A binder for this PAAR domain-containing protein from Pseudomonadota faces a chemically mixed site, made of a short stretch of strand and the loops around it. Backbone groups need hydrogen-bond partners, aromatic and aliphatic side chains offer surface to bury, and charges of both signs lie nearby. All structures and effects on binding described here are computational estimates that no experiment has tested.

The target sequence is: MKVPACLGDPTSHGGKIITASSSYVFHSRKAAVLDDLVSCPIHGDNPIVESGDGFSDEGRSLVVSGCRSRCGAVVLPGDAGVTIR

The starting design, a 91-residue minibinder, is: SITVKDPEGKTITAVPETPNRIVADVVDDKGKTIRVIFDLEPDGDDVDMTARVFSANGKLLEIVPLEIEAPYLEDLIKQFIVPVFRQYLLQ

Folding the sequences together gives this model.
């Protein structure tokens, strides 16, 4: 099960999603797509390099929980209110 | 029914076909059509929703199985339709 990742969602490295470039909004927070940035207290800001299935915005699939950034951080599930099965 | 504006300002209407099925036909100015069908099944406080996107000739283009909190179902439907228009009708 995968949850769309939104602005402010945490990562496994202690950072969070800091940009969200899709037109999707879940619980008042925009969803991230491939190449959106996460912060990382260890490695600095770096892009998300994986995306999920199902939701697309202009040919870009939304980032979901479990996707990784360049530094290896894993996007953790937030409160999007929707799950991709 | 659920109403959303496409990027060109045209209104798109998603209409219940049955209590468990909502259908939206997305048509551009040239008559090219994409049909989106949302099949719904209540699951407690959530709804299991399968969104299917079809071309004018009935070819299945995309299938998205979802679980969504019931109060946000309409918002999700609206948000799903606009990207479909952009992807399949505007390129």

The binder's sixth strand, including Pro65 to Glu69, pairs with the target backbone from Gly81 to Arg85. Its helix lies against the target loops bearing Tyr24, His27, Phe55 and Glu58. Each round mutates the running best, initially this design.

## Round 1: Positions 67 and 86

Mutating Glu67 to Arg and Arg86 to Glu weakens predicted binding. Binder Glu67 pairs through its backbone with target Thr83, while binder Arg86 forms salt bridges with target Asp57 and Glu58. The variant cannot be placed reliably, but an acid facing those acids is a plausible liability.

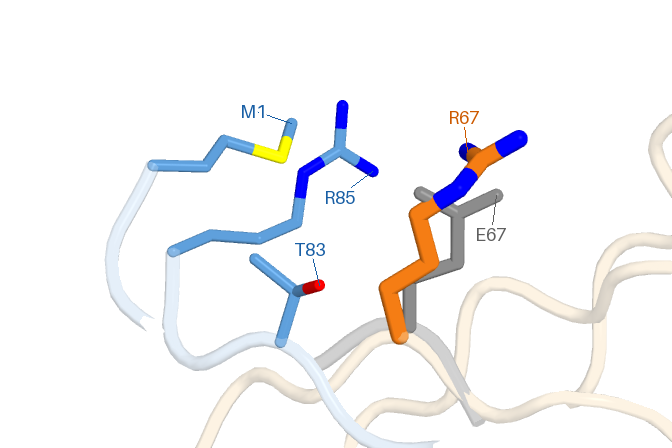
Glu67 to Arg near target Thr83 and Arg85, with the old side chain gray, the new one orange and target residues blue. The close-ups each come from a single predicted structure, whose polar contacts are dashed; some don't hold up in repeat predictions, and the text doesn't count them.

## Round 2: Positions 62 and 66

Glu62 to Gly with Leu66 to Ile seems, in the model, to hurt binding. Binder Glu62 only grazes the target, whereas Leu66 nestles against target Phe55, Val82 and Ile84. No dependable complex emerges. Isoleucine's branching may fit that hydrophobic patch poorly, or glycine may loosen the strand.

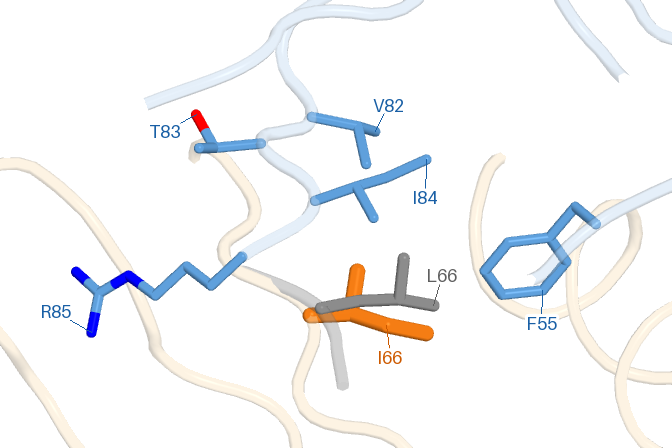
Leu66 to Ile beside target Phe55, Val82 and Ile84.

## Round 3: Positions 8, 63 and 83

Next to the running best, the variant with Glu8 to Asn, Ile63 to Glu and Pro83 to Gln is predicted to bind far better. Binder positions 8 and 63 make no lasting contact before or after. In the helix, Pro83 rests on target Tyr24; glutamine keeps that contact, reaches target Ser56 and Asp57, and hydrogen-bonds to the backbone of target Glu58. Removing proline may also steady the helix. Position 83 is the likeliest contributor, though it is not tested alone, and all three mutations are carried forward.

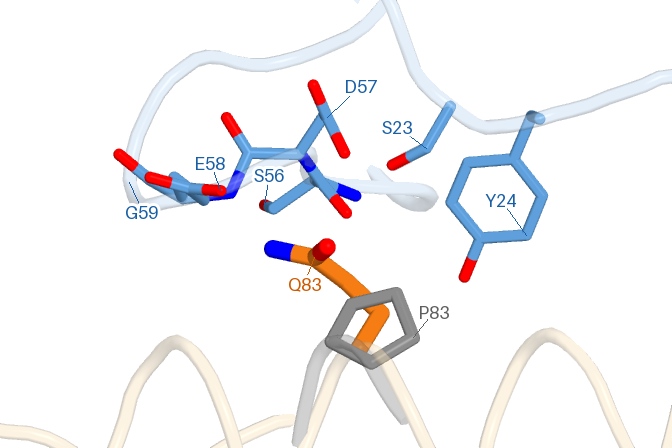
Pro83 to Gln among target Tyr24, Ser56, Asp57 and Glu58.

## Round 4: Positions 69 and 83

Glu69 to Leu and Gln83 to Ile greatly weaken predicted binding. Binder Glu69 hydrogen-bonds to target His27, and Gln83 to the target Glu58 backbone. The new pose is uncertain, but neither hydrocarbon side chain could supply these bonds.

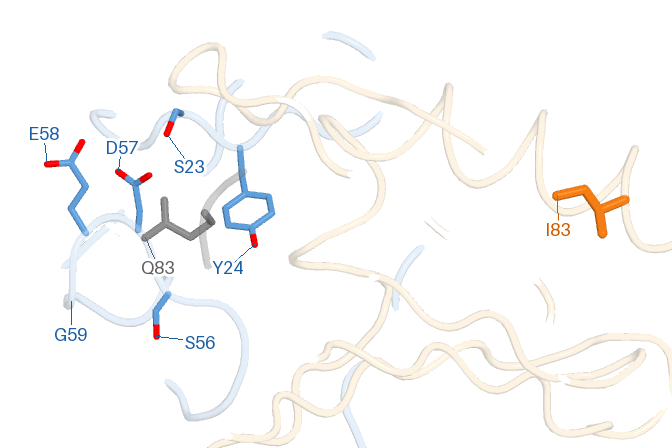
Gln83 to Ile, overlaid on the earlier pose near target Tyr24, Asp57 and Glu58.

## Round 5: Positions 49, 69 and 79

Met49 to Ile, Glu69 to Tyr and Gln79 to Lys appear to hurt modeled binding badly. Binder Met49 has no stable target contact, but Gln79 lies against target Tyr24 and hydrogen-bonds to the backbone of target Val25. With no trustworthy pose, one can only infer that this bond, or that of Glu69 to target His27, is hard to replace.

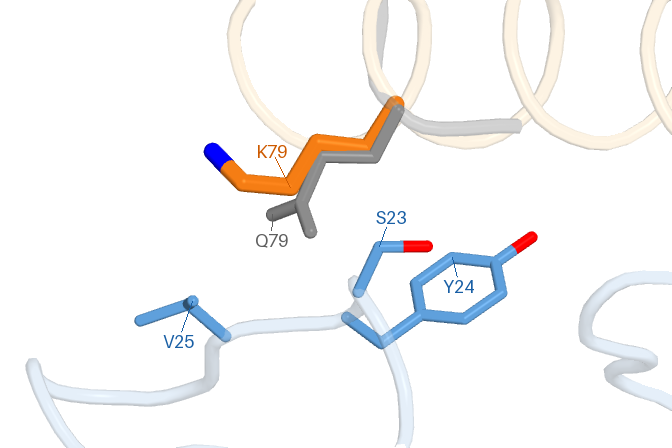
Gln79 to Lys, overlaid on the earlier pose beside target Tyr24 and Val25.

## Round 6: Positions 49, 72 and 87

The variant with Met49 to Glu, Tyr72 to Ser and Gln87 to Tyr is expected to bind far worse than the running best. Binder Tyr72 leans on target His27, a contact serine is probably too small to keep, while Gln87 merely brushes target Ser56 and Gly59. A charge at position 49 could also disturb the fold. The complex is too uncertain to separate these possibilities.

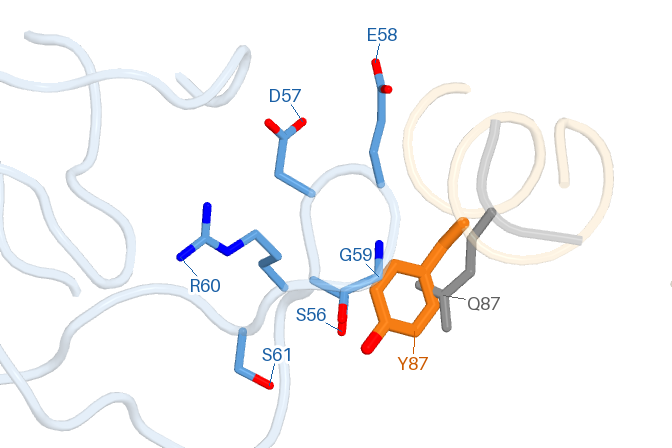
Gln87 to Tyr, overlaid on the earlier pose near target Ser56, Glu58 and Gly59.

## Round 7: Positions 69, 72 and 83

The computed consequence of Glu69 to His, Tyr72 to Ser and Gln83 to Asn is much weaker binding. Both binder residues that meet target His27 change at once, and the amide facing target Glu58 is shortened. No reliable pose is found, so the loss cannot be assigned to any one mutation.

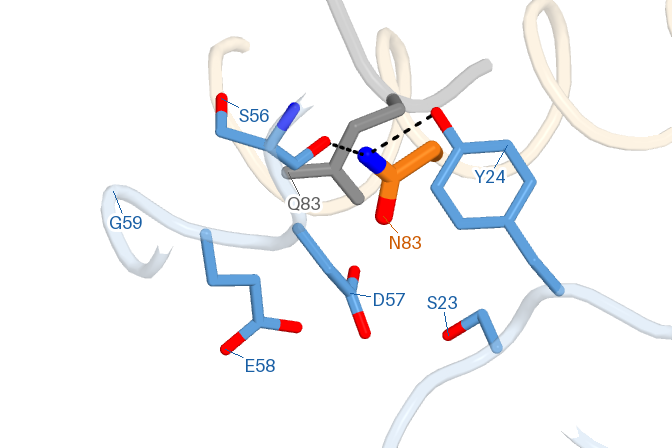
Gln83 to Asn near target Tyr24, Asp57 and Glu58.

## Round 8: Positions 46 and 87

Asp46 to Asn with Gln87 to Glu seems to help predicted binding. Binder position 46 stays clear of the target, and position 87 still only skims target Ser56 and Gly59. The contacts do not explain the gain. Both mutations enter the running best.

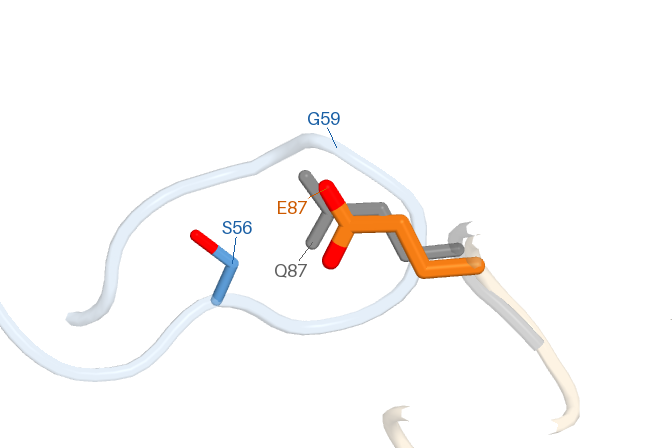
Gln87 to Glu near target Ser56 and Gly59.

## Round 9: Positions 48, 65 and 87

Against the running best, Asp48 to Asn, Pro65 to Asp and Glu87 to Gln give better modeled binding. The salt bridge to target Arg85 moves from binder position 48 to Asp65, which keeps proline's backbone pairing, while Asn48 lies against the arginine. The restored Gln87 touches target Glu58, where a neutral amide plausibly suits better than an acid. Binder Leu76 draws back from target Phe55. All three mutations are kept, their individual shares unresolved.

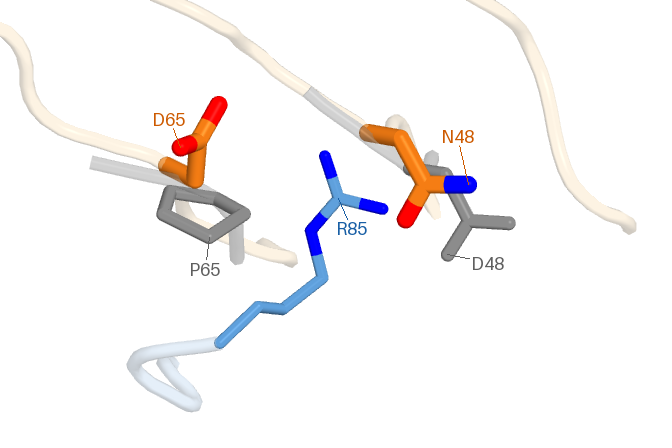
Pro65 to Asp and Asp48 to Asn around target Arg85.

## Round 10: Positions 8, 76 and 84

Asn8 to Glu, Leu76 to Ile and Val84 to Ala sharply weaken predicted binding. Binder Ile76 meets target Phe26 and Val82 more closely than leucine does, and Tyr72 gains contacts, while positions 8 and 84 remain off the interface. However, binder Asp65 loses its salt bridge to target Arg85. The added packing may not compensate for that, or the smaller alanine may support the helix less well.

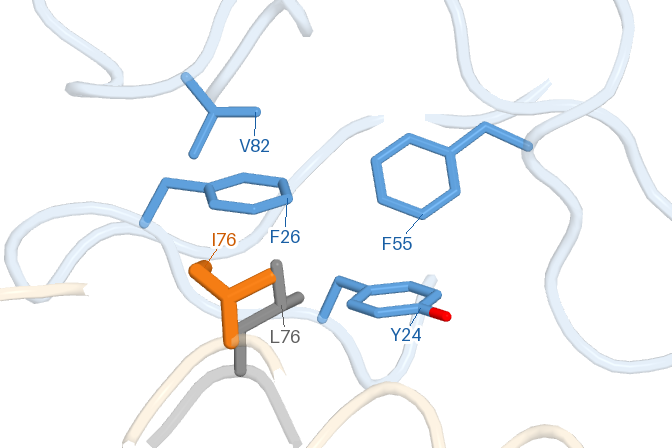
Leu76 to Ile near target Phe26, Phe55 and Val82.

## Round 11: Positions 66, 72 and 76

In the model, Leu66 to Glu, Tyr72 to Met and Leu76 to Lys seem very harmful to binding. Binder Leu66 and, more loosely, Leu76 face the hydrophobic surface around target Phe55, and Tyr72 covers target His27. The variant finds no convincing placement, consistent with the cost of stripping water from charges at a nonpolar surface.

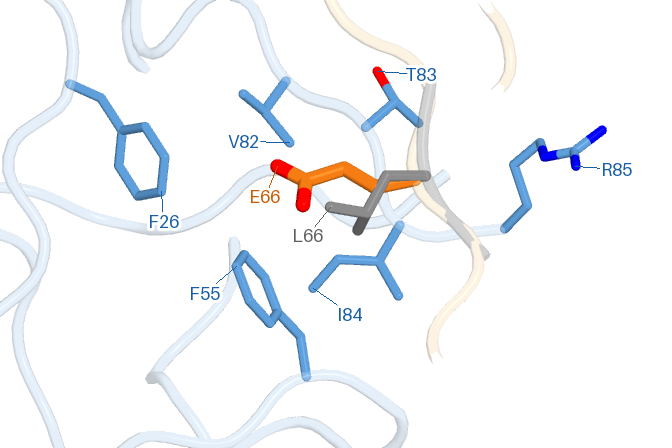
Leu66 to Glu, overlaid on the earlier pose among target Phe55, Val82 and Ile84.

## Round 12: Positions 65 and 80

With Asp65 to Leu and Phe80 to Trp, the design is predicted to bind far worse than the running best. Binder Leu65 retains the backbone pairing with target Arg85 but cannot form the salt bridge. Trp80 presses on target Phe55, which phenylalanine only grazes, and Leu76 also gains packing. Again, more hydrophobic contact does not appear to repay the lost ion pair, although tryptophan's bulk may carry its own cost.

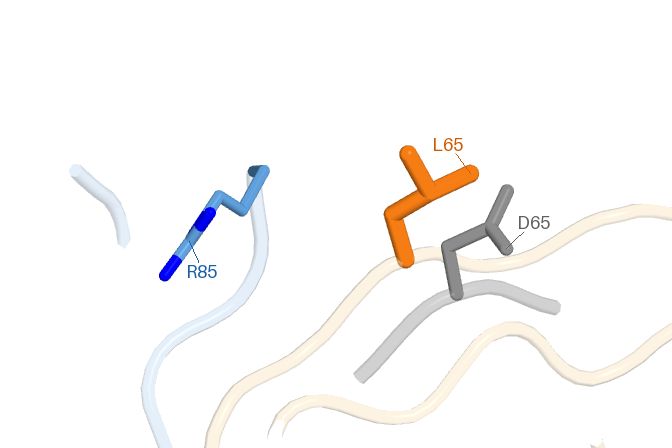
Asp65 to Leu beside target Arg85.

## Round 13: Positions 76, 86 and 87

Leu76 to Phe, Arg86 to Tyr and Gln87 to Asn bring a large loss of predicted binding. Binder Phe76 settles against target Phe26 and Phe55, but Leu66 loses touch with target Val82. Tyr86 still contacts target Glu58, now without a complementary charge, and the shorter Asn87 hardly reaches it. Crowding of the hydrophobic patch and a poorer match to the acidic loop are both plausible causes.

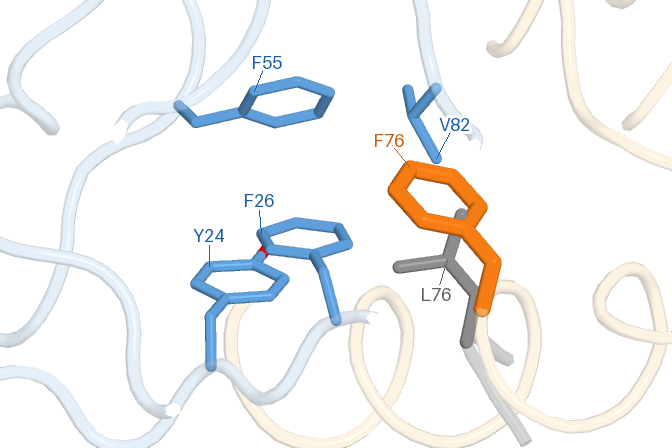
Leu76 to Phe near target Phe26, Phe55 and Val82.

## Round 14: Positions 67 and 79

Glu67 to Gln with Gln79 to Tyr looks strongly detrimental to computed binding. Glutamine could in principle keep binder position 67 paired with target Thr83, though it removes a negative charge near target Arg85. Tyrosine is unlikely to reproduce the bond from binder Gln79 to the target Val25 backbone. Without a credible pose, both explanations remain tentative.

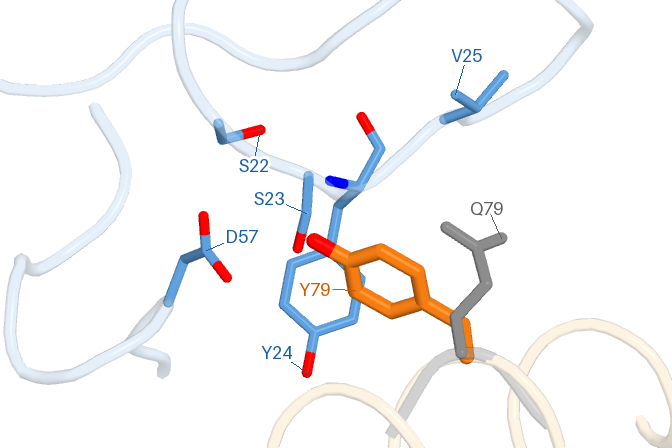
Gln79 to Tyr, overlaid on the earlier pose beside target Tyr24 and Val25.

## Round 15: Positions 50, 64 and 68

Relative to the running best, Thr50 to Trp, Val64 to Thr and Ile68 to Trp give far worse predicted binding. Binder Thr50 sits at the fringe of target Arg85, while Val64 and Ile68 rest on target Phe55 and Val82 respectively. The model cannot settle on a complex. Bulky indole rings may obstruct strand pairing, and threonine puts a hydroxyl at a nonpolar contact.

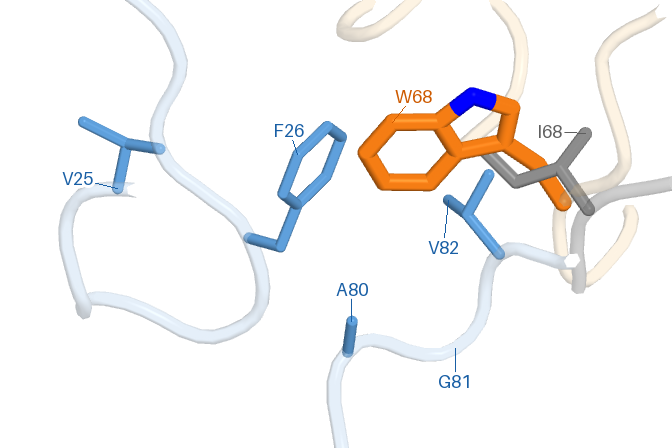
Ile68 to Trp, overlaid on the earlier pose near target Phe26, Gly81 and Val82.

## Round 16: Positions 64, 69 and 72

Val64 to Ile, Glu69 to His and Tyr72 to Leu greatly reduce modeled binding. Binder Ile64 adds contact with target Gly54, and Leu72 touches target His27 and Gly81. His69 keeps the backbone pairing and removes an acid near target Asp79, but loses the hydrogen bond to target His27. Binder Gln83 also releases the target Glu58 backbone. These bonds seem to matter more than the added packing or the relieved repulsion.

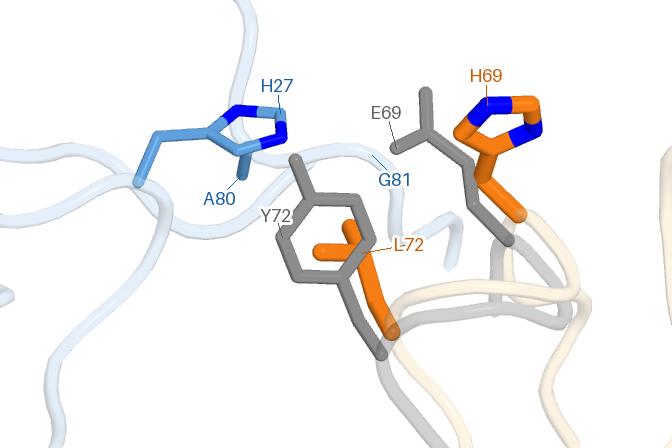
Glu69 to His and Tyr72 to Leu near target His27 and Gly81.

## Round 17: Positions 49, 81 and 83

Met49 to Leu, Ile81 to Leu and Gln83 to Asn appear to help predicted binding. The new leucines make little or no target contact. Binder Asn83 keeps the contact with target Tyr24 and the bond to the target Glu58 backbone, and adds a hydrogen bond to target Asp57. The backbone of binder Leu66 also regains a bond to target Arg85. The shorter amide evidently fits, suggesting that the loss in round 7 owes more to positions 69 and 72. All three mutations are carried forward.

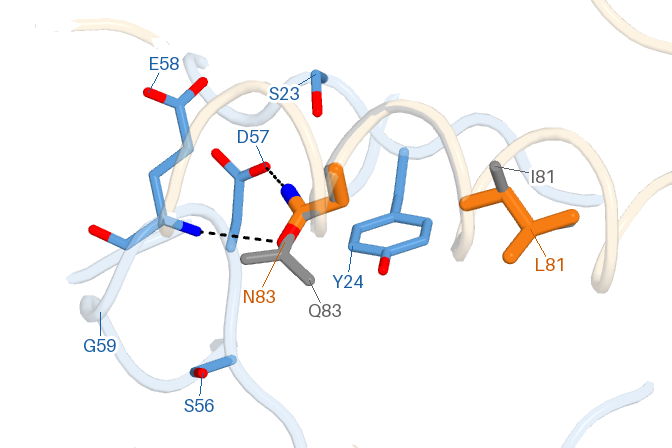
Gln83 to Asn and Ile81 to Leu, with target Tyr24, Asp57 and Glu58.

## Round 18: Positions 66, 69 and 80

The variant with Leu66 to Phe, Glu69 to Met and Phe80 to Tyr is expected to bind far worse than the running best. Binder Phe66 covers the same hydrophobic patch but loses its backbone bond to target Arg85, and the Asp65 salt bridge disappears too. Met69 cannot hold target His27, although binder Tyr72 now hydrogen-bonds to it and Tyr80 meets target Phe55. The larger rings may displace the strand from its polar partners.

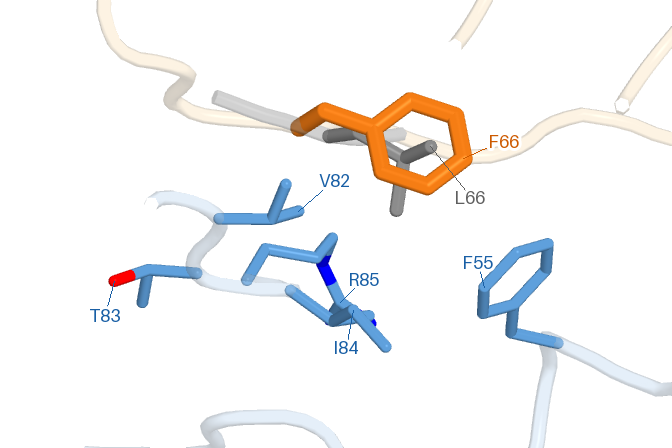
Leu66 to Phe among target Phe55, Val82, Ile84 and Arg85.

## What the target asks of a binder

The best design overall comes from round 17. It has a confidently modeled interface and is predicted to bind far better than the start.

Its sequence is: SITVKDPNGKTITAVPETPNRIVADVVDDKGKTIRVIFDLEPDGDNVNLTARVFSANGKLLEEVDLEIEAPYLEDLIKQFLVNVFRQYLLQ

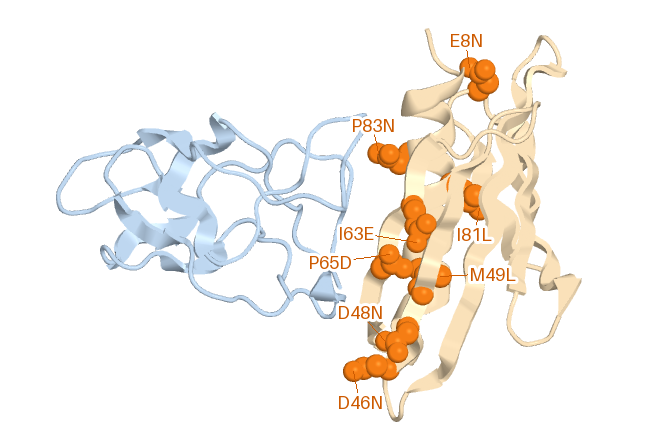
The final complex, with the target pale blue, the binder pale orange and side chains that differ from the start as orange spheres.

Because mutations always come in groups, preferences at single positions are inferences. The predictions favor a binder strand paired with the target's Gly81 to Arg85 segment, carrying aspartate at position 65 for target Arg85 and glutamate at 69 for target His27. Along it, the moderately sized aliphatic residues Val64, Leu66 and Ile68 cover target Phe55, Val82 and Ile84, and Glu67 continues the pairing.

On the helix, they favor tyrosine at 72 against target His27, glutamine at 79 for the target Val25 backbone, and an amide at 83, asparagine in the best design, for target Asp57 and Glu58. Arg86 and Gln87 complete the contact with that acidic loop. The predictions argue against charges facing the hydrophobic patch, bulkier rings at binder positions 66, 68, 76 and 80, and extra packing gained at the expense of a hydrogen bond or salt bridge.